A tryptophan on a loop of AclJ is the landmark of this site, offering a binder both a broad ring to lean on and a backbone to hydrogen-bond with. Around it the target presents more aromatic residues and several arginines.

Target sequence: MIDLSTLAGEDFCYLTTTGRVTGRPHEIEIWFSLVPETNTLYMLSGGGDRSDWVRNLRRDPGVTVRIAGEQFSGRAREARDAEEDELARRLLVEKYESSPGRLANWRRRALPVTVDLST

Starting minibinder, 83 residues: DESAEDVLERLFDEAKDGDESTIRDIISRFLSRMRGSGLSDEELFEEFKNGYSDALSEFGSRFKDFSESELRSFFDSVRSRLQ

This is the structural model for those sequences.
């Protein structure tokens, strides 16, 4: 079995949501932070409420995530509270910010999305 | 009166590559679309930088993680040509 800690180092995951109009799969490539200890995956949406993949997962929270050829089922949701909201923002910036403050606006403006992975 | 976020999202999504010349073209089109918006030059740069971060996150391998100083250099260069 692939160690989730190894997958956490990948640059991108591929999230598949169900098209809310078509009912068909809709896949995106996106930055992510994986927390193996809780089987939780975090993403931020720059488009927020306007993005198709956010609107899709609000309609049908069943999603698939692919990381380096490994595929996982999960359920998508938004942050439960301000603590999880801030955690998601922190984890994404810590993983991807190349220099201090480079992602400051993105951190503030994007919408956190969480996936609880199935085991 | 489209928002800066919507304009930039569309411009980055439509881009064929992330080469410097393409980024300069995106900046040029962005500034043209934002004429009359009331945003200052610094506000426009901050919107562009945020849009670039979105592109890195969601349009993947097409875009390089240029530094803020590199992005500002591209932005200022294009802005001076349009003035």
């Amino acid at each position: 079995m692939i160690d989730l800690s190894t997958l956490a180092g990948e640059d991108f995951c591929y999230l598949t949501t169900t098209g809310r109009v078509t009912g068909r799969p809709h896949e995106i490539e996106i930055w992510f932070s994986l927390v193996p200890e809780t089987n939780t995956l975090y993403m931020l949406s720059g488009g927020g409420d306007r993005s198709d993949w956010v609107r899709n997962l609000r309609r049908d929270p069943g999603v698939t995530v692919r990381i380096a050829g490994e595929q996982f089922s999960g359920r998508a949701r938004e942050a439960r509270d301000a603590e999880e909201d801030e955690l998601a923002r922190r984890l994404l910036v810590e993983k991807y910010e190349s220099s201090p403050g480079r992602l400051a606006n993105w951190r503030r403006r994007a919408l956190p999305v969480t996936v609880d992975l199935s085991t | 009166d489209e928002s800066a976020e919507d304009v930039l999202e569309r411009l980055f999504d439509e881009a064929k590559d992330g080469d410097e010349s393409t980024i300069r073209d995106i900046i040029s089109r962005f500034l043209s679309r934002m004429r009359g918006s009331g945003l200052s030059d610094e506000e426009l740069f901050e919107e562009f930088k945020n849009g670039y971060s979105d592109a890195l996150s969601e349009f993947g391998s097409r875009f390089k993680d240029f530094s803020e100083s590199e992005l500002r250099s591209f932005f200022d260069s294009v802005r001076s040509r349009l003035q």

Every structure and binding outcome here comes from a model, and none is a measurement.

The binder's helix 3 lies against that tryptophan, target W31, and against target W106. The loop after helix 3 reaches target E29 and R102, while helix 1 brings acids to target R50. Each variant is made from the best design so far, the incumbent, and compared with it.

S53D edits a helix 3 serine that hydrogen-bonds to target R102 and rests against target W106. Per the run, it appears to boost predicted binding greatly, and it becomes the incumbent. The aspartate forms a salt bridge with target R102 and touches target L103 as well as W106. Upgrading a neutral hydrogen bond to a charge pair, with little added bulk, is the likely benefit. Contacts also shift around target R109, which loses salt bridges from binder E5 and E47 and gains hydrogen bonds from binder N50.

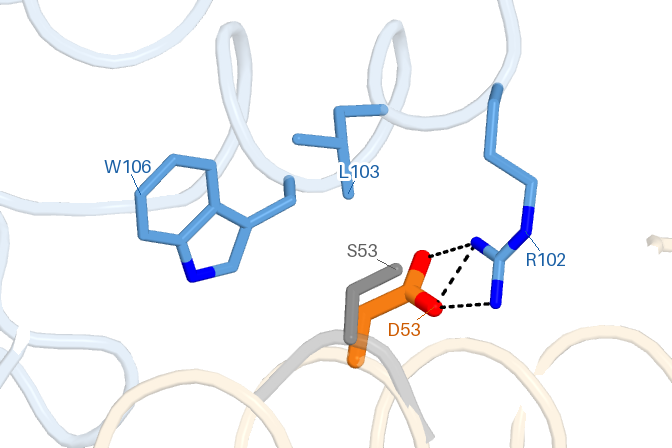
S53D beside target R102, L103 and W106, with the old side chain in gray, the new one in orange and target residues in blue. Each close-up shows one of several predicted models, with close polar atoms joined by dashes; the text follows the consensus of the predictions, so the two can differ.

D65R reverses the charge of a binder loop residue that hydrogen-bonds to target S98 and pairs with target R102. Our calculations indicate that it strongly disfavors complex formation. The model cannot place this variant reliably, but swapping an arginine's acidic partner for another arginine plausibly turns attraction into repulsion.

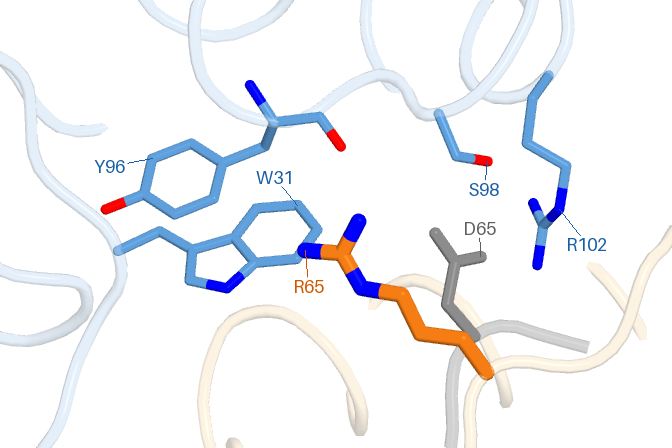
D65R laid onto the earlier design's pose, with target W31, Y96, S98 and R102.

S57F changes a helix 3 serine that sits against target W31 and W106 and shares a backbone-to-backbone hydrogen bond with W31. Set against the incumbent, its predicted binding is far inferior, and no trustworthy pose emerges. A phenyl ring can stack well with tryptophan, but where the backbones come this close there is probably no room for one.

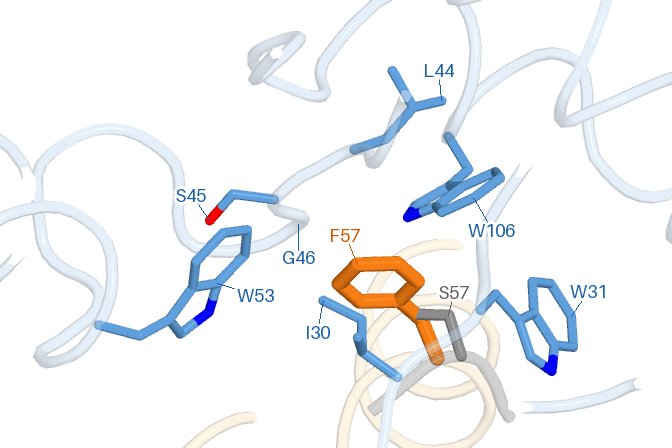
S57F among target I30, W31, L44, W53 and W106.

E58Y and S61Y come together. Binder E58, in helix 3, lies against target I30 and hydrogen-bonds to the backbone of target G46, while binder S61, in the loop, only grazes target F12 and E29. The pair appears to compromise modelled binding severely, leaving the pose uncertain. A lost hydrogen bond or crowding by the rings could be responsible, and the two edits cannot be separated.

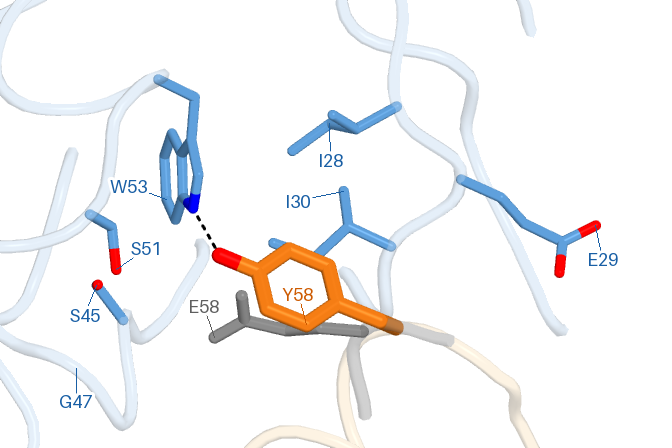
E58Y with target E29, I30, S45 and W53.

S67I replaces a binder loop serine that has only a glancing contact with target R102. The calculations indicate that it heavily disfavors the complex, with no dependable placement. So faint a contact does not explain the loss, though a branched, oily side chain might disturb the loop's shape.

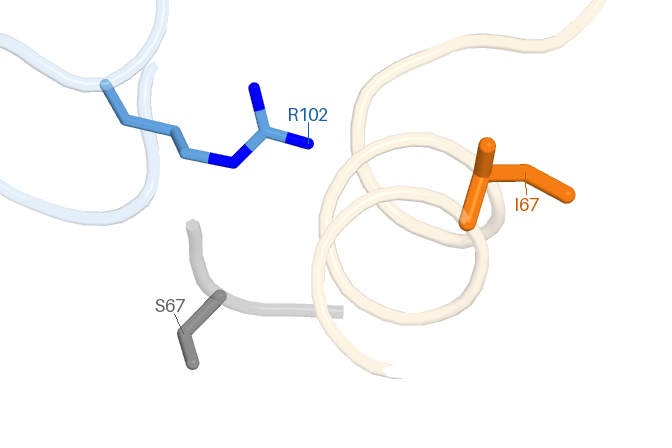
S67I laid onto the earlier design's pose, near target R102.

S57V with E58Y alters neighbors in helix 3, the serine against target W31 and W106 and the glutamate that meets target I30 and G46. Next to the incumbent, computed binding is far inferior, and the binder finds no convincing position. Valine may crowd the site or sit poorly in the helix, but the tyrosine could account for the result by itself.

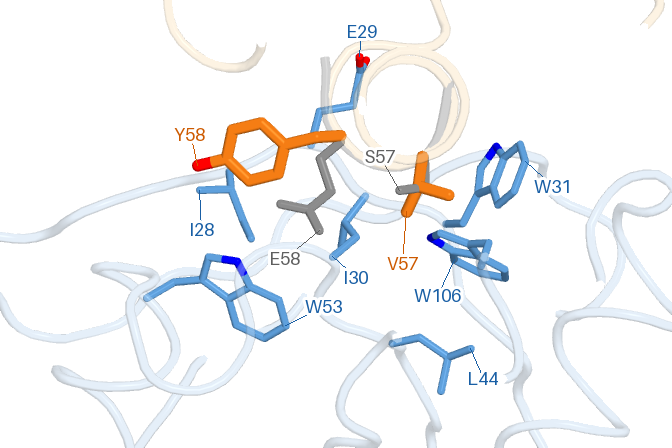
S57V and E58Y laid onto the earlier design's pose, with target I30, W31, W53 and W106.

S61I edits the loop serine that skims target F12 and E29, this time alone. Per the run, it appears to cut predicted binding sharply. Isoleucine skims the same residues and gains no real packing, while binder N50 loses a hydrogen bond to target R109. The local contacts say little about why, although the loop may need a small polar residue here.

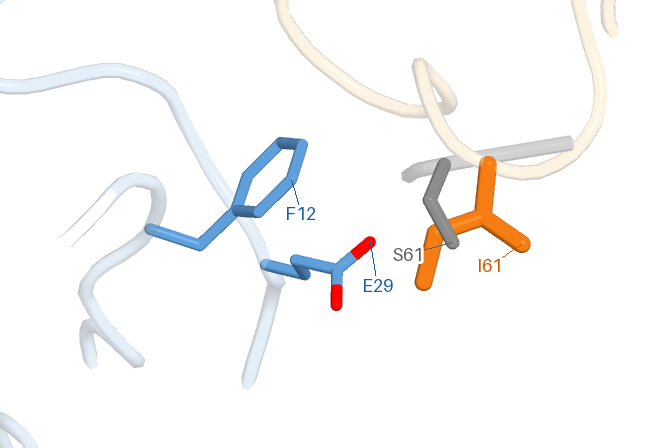
S61I next to target F12 and E29.

N50R changes a helix 3 asparagine that lies against target R109 and hydrogen-bonds to it through both side chain and backbone. Our calculations indicate that the edit strongly disfavors association. The new arginine still touches target R109, but the hydrogen bonds are gone and two positive charges now sit close together. Both changes probably contribute.

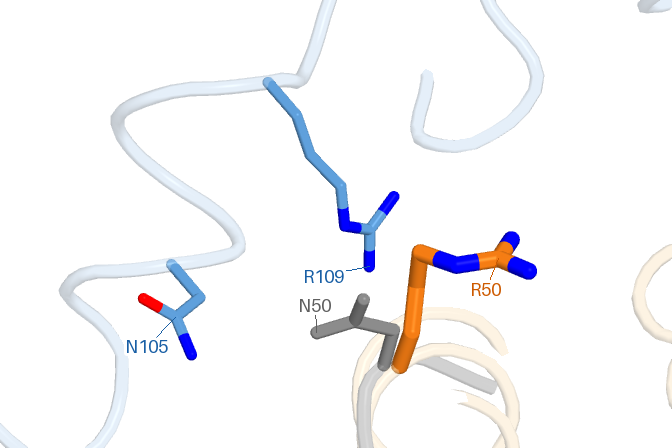
N50R with target N105 and R109.

D76E lengthens a helix 4 acid that has no lasting contact with the target. Its predicted binding is indistinguishable from the incumbent's, so binder D76 stays. The glutamate finds no steady partner either, as one might expect of a conservative edit away from the interface.

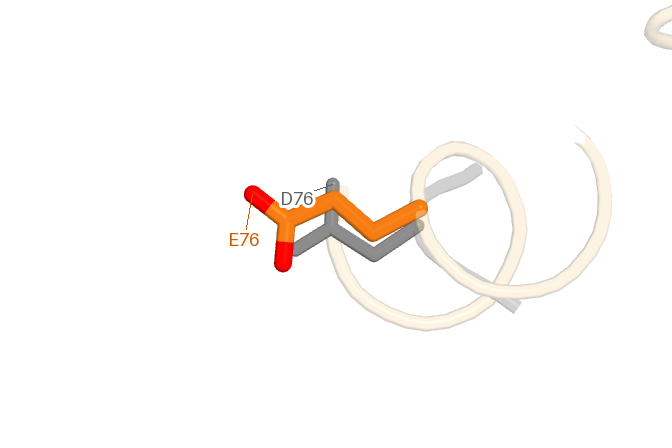
D76E, with no target residue close enough to draw.

F59R and G60A edit the start of the binder loop, where both old residues brush target E29 and the glycine also brushes target F12. Together they appear to boost modelled binding, and both join S53D in the incumbent. Binder A60 now packs against target F12 and E29, while binder R59 remains marginal. Elsewhere, binder E9 pairs with target R50, binder E58 meets target W53, and binder L56 loses its backbone hydrogen bond to target W31. The added methyl group is a tempting explanation, but neither edit is tested alone.

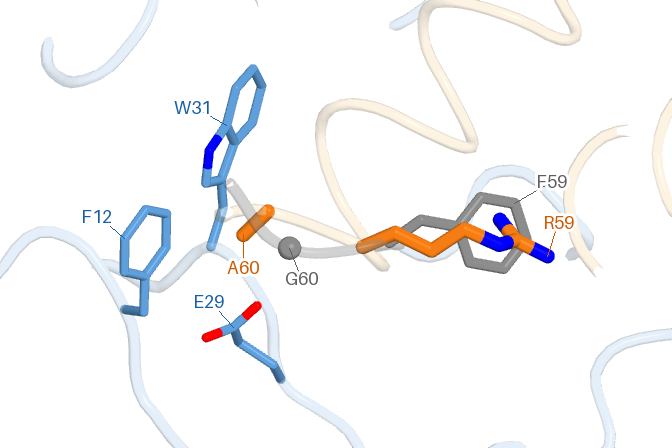
F59R and G60A with target F12, E29 and W31.

E58Q comes with A60P. Binder E58 now touches target I30 and W53 and hydrogen-bonds to W53 and the G46 backbone, and binder A60 rests on target F12 and E29. The calculations indicate that the pair is about neutral toward complex formation, and it is not kept. Glutamine retains the glutamate's contacts except the bond to target G46, proline adds target W31, and binder E5 gains packing against target R50. Either both edits matter little or they offset each other.

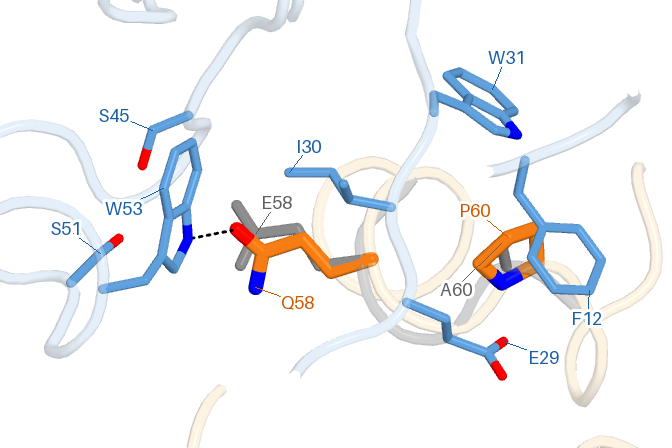
E58Q and A60P with target F12, E29, I30, W31 and W53.

D6Q and L71Q change a helix 1 acid paired with target R50 and a helix 4 leucine that scarcely reaches target R102. Set against the incumbent, this variant's expected binding is far inferior, and its pose is unresolved. Removing the charge could cost a salt bridge, and removing the leucine could loosen the binder's own fold, so the cause remains open.

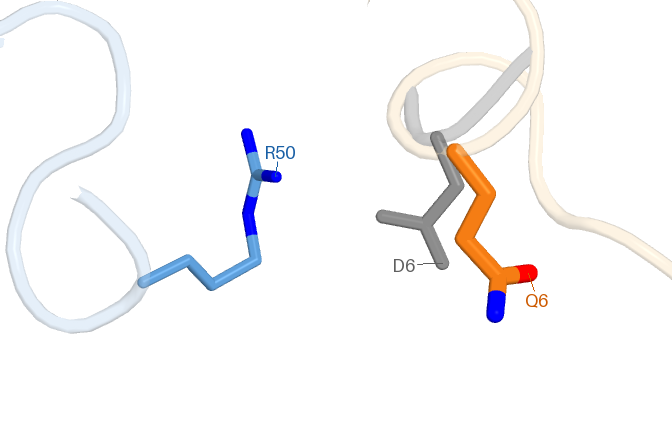
D6Q laid onto the earlier design's pose, beside target R50.

E9A and S61E alter another helix 1 partner of target R50 and the loop serine, which in this incumbent lies against target F12 and hydrogen-bonds to target E29. Per the run, they appear to compromise predicted binding badly. Binder A9 has no steady contact, and binder E61 keeps target F12 but loses the bonds to E29. Binder E58 also gives up its bond to target G46 and its packing against target W53. The missing salt bridge and an acid placed near an acid are both plausible causes.

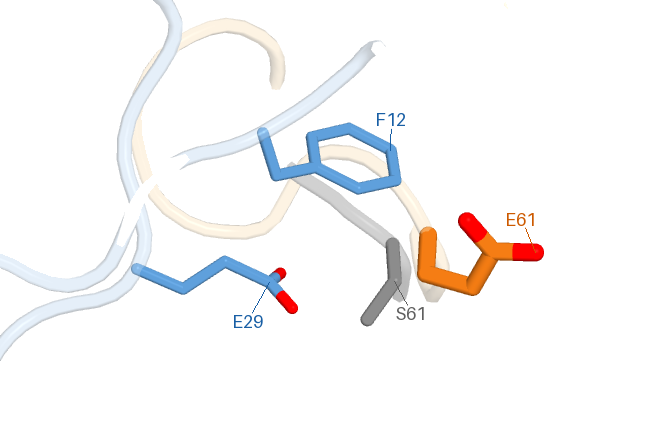
S61E with target F12 and E29.

A60P alone replaces the loop alanine resting on target F12 and E29. Our calculations indicate that it favors complex formation, and it is carried forward. Proline keeps both contacts and adds target W31, and its ring may also hold the loop in a suitable shape. Since the same edit is neutral alongside E58Q, that glutamine probably carries a cost.

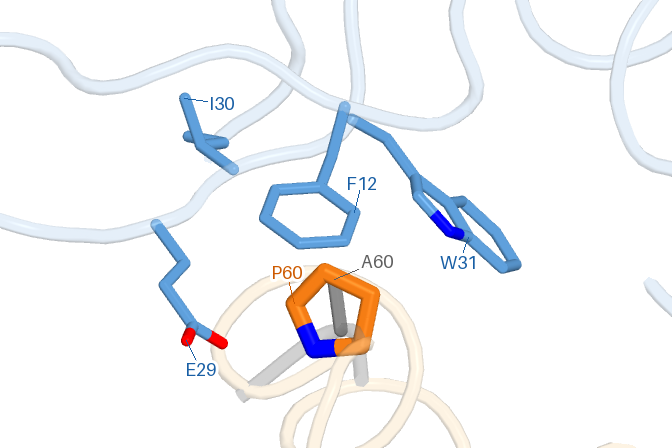
A60P with target F12, E29, I30 and W31.

R59K swaps one positive residue for another at a loop position that just reaches target E29. Compared with the incumbent, computed binding is much the same, so the arginine stays. Lysine makes an equally faint contact, which suggests that nothing here depends on arginine's particular shape.

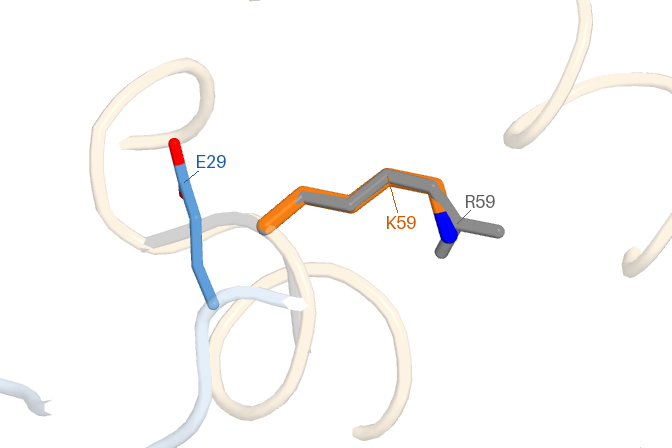
R59K near target E29.

Y52D edits a helix 3 tyrosine that hardly touches target R102. It appears to compromise modelled binding severely, and no reliable complex results. That small contact cannot explain the drop. The ring may support the binder's own fold, a job for which aspartate, short, charged and a poor helix former, is ill suited.

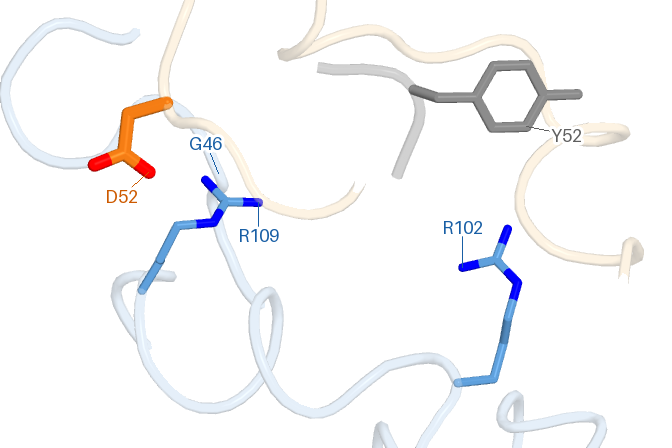
Y52D laid onto the earlier design's pose, with target G46, R102 and R109.

E5F replaces a helix 1 glutamate that forms a salt bridge with target R50. The calculations indicate that it is neutral toward complex formation, and the incumbent stands. The ring lies against target G47 and R50, and binder L56 regains its backbone hydrogen bond to target W31. Packing may make up for the lost charge pair, especially with binder D6 and E9 still present.

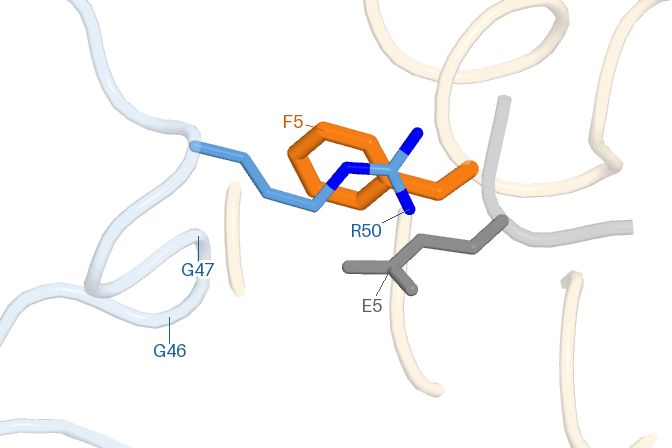
E5F with target G46, G47 and R50.

S57W and P60Y put aromatics in place of the serine against target W31 and W106 and the proline against target F12, E29 and W31. Set against the incumbent, predicted binding is far inferior, with no credible pose. Crowding at binder position 57 would agree with S57F, though losing the proline may also contribute.

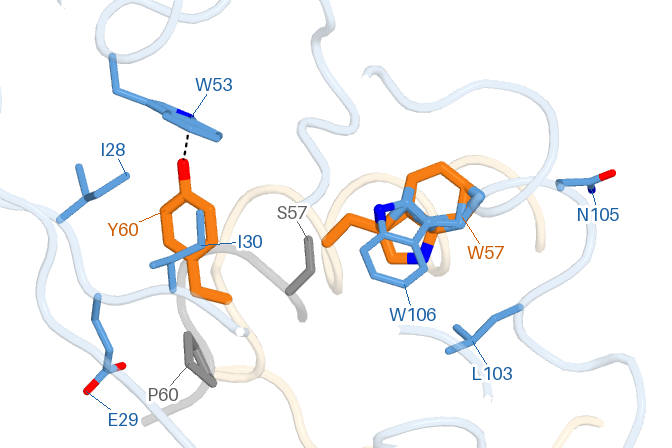
S57W and P60Y with target E29, I30, W53, L103 and W106.

E68N removes the charge from a helix 4 residue at the fringe of target R102. Per the run, its predicted effect appears neutral, and it is not kept. Asparagine only brushes target G101 and R102, so this position probably contributes little to the interface.

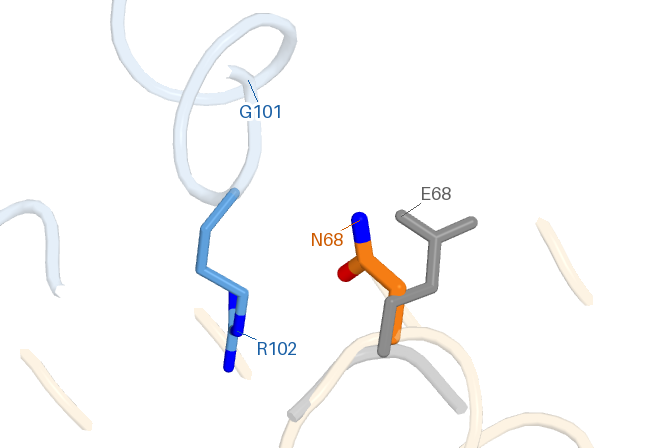
E68N near target G101 and R102.

The best design overall carries S53D, F59R and G60P, the proline arriving by way of alanine. Its predicted binding is far better than the start's, and its interface is modelled with confidence.

Final sequence: DESAEDVLERLFDEAKDGDESTIRDIISRFLSRMRGSGLSDEELFEEFKNGYDDALSERPSRFKDFSESELRSFFDSVRSRLQ

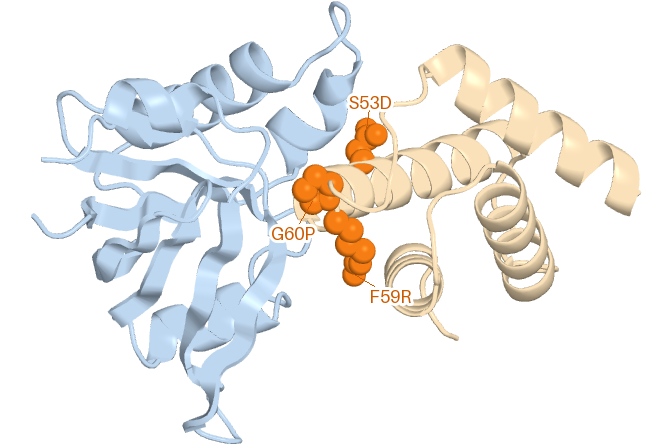
The final complex, with the target in pale blue, the binder in pale orange and side chains that differ from the start as orange spheres.

Against AclJ, the predictions favor acids and hydrogen-bonding groups facing the target's arginines. Binder D53 and D65 pair with target R102, and binder N50 and D54 engage target R109, with single edits supporting the choices at 50, 53 and 65. Binder E5, D6 and E9 gather at target R50, although position 5 also accepts phenylalanine.

Around the target's aromatics, the predictions favor a close fit. That means a small serine at binder position 57 against target W31 and W106, glutamate at 58 against target I30 and W53, proline at 60 against target F12 and W31, and serine at 61 to hydrogen-bond with target E29. Binder positions 59, 68 and 76 tolerate the mild swaps tried.

They argue against positive charge at binder positions 50 and 65, bulk at 57 and larger side chains at 61. They also favor keeping binder Y52 and S67, which show that a residue with almost no target contact can still be costly to change.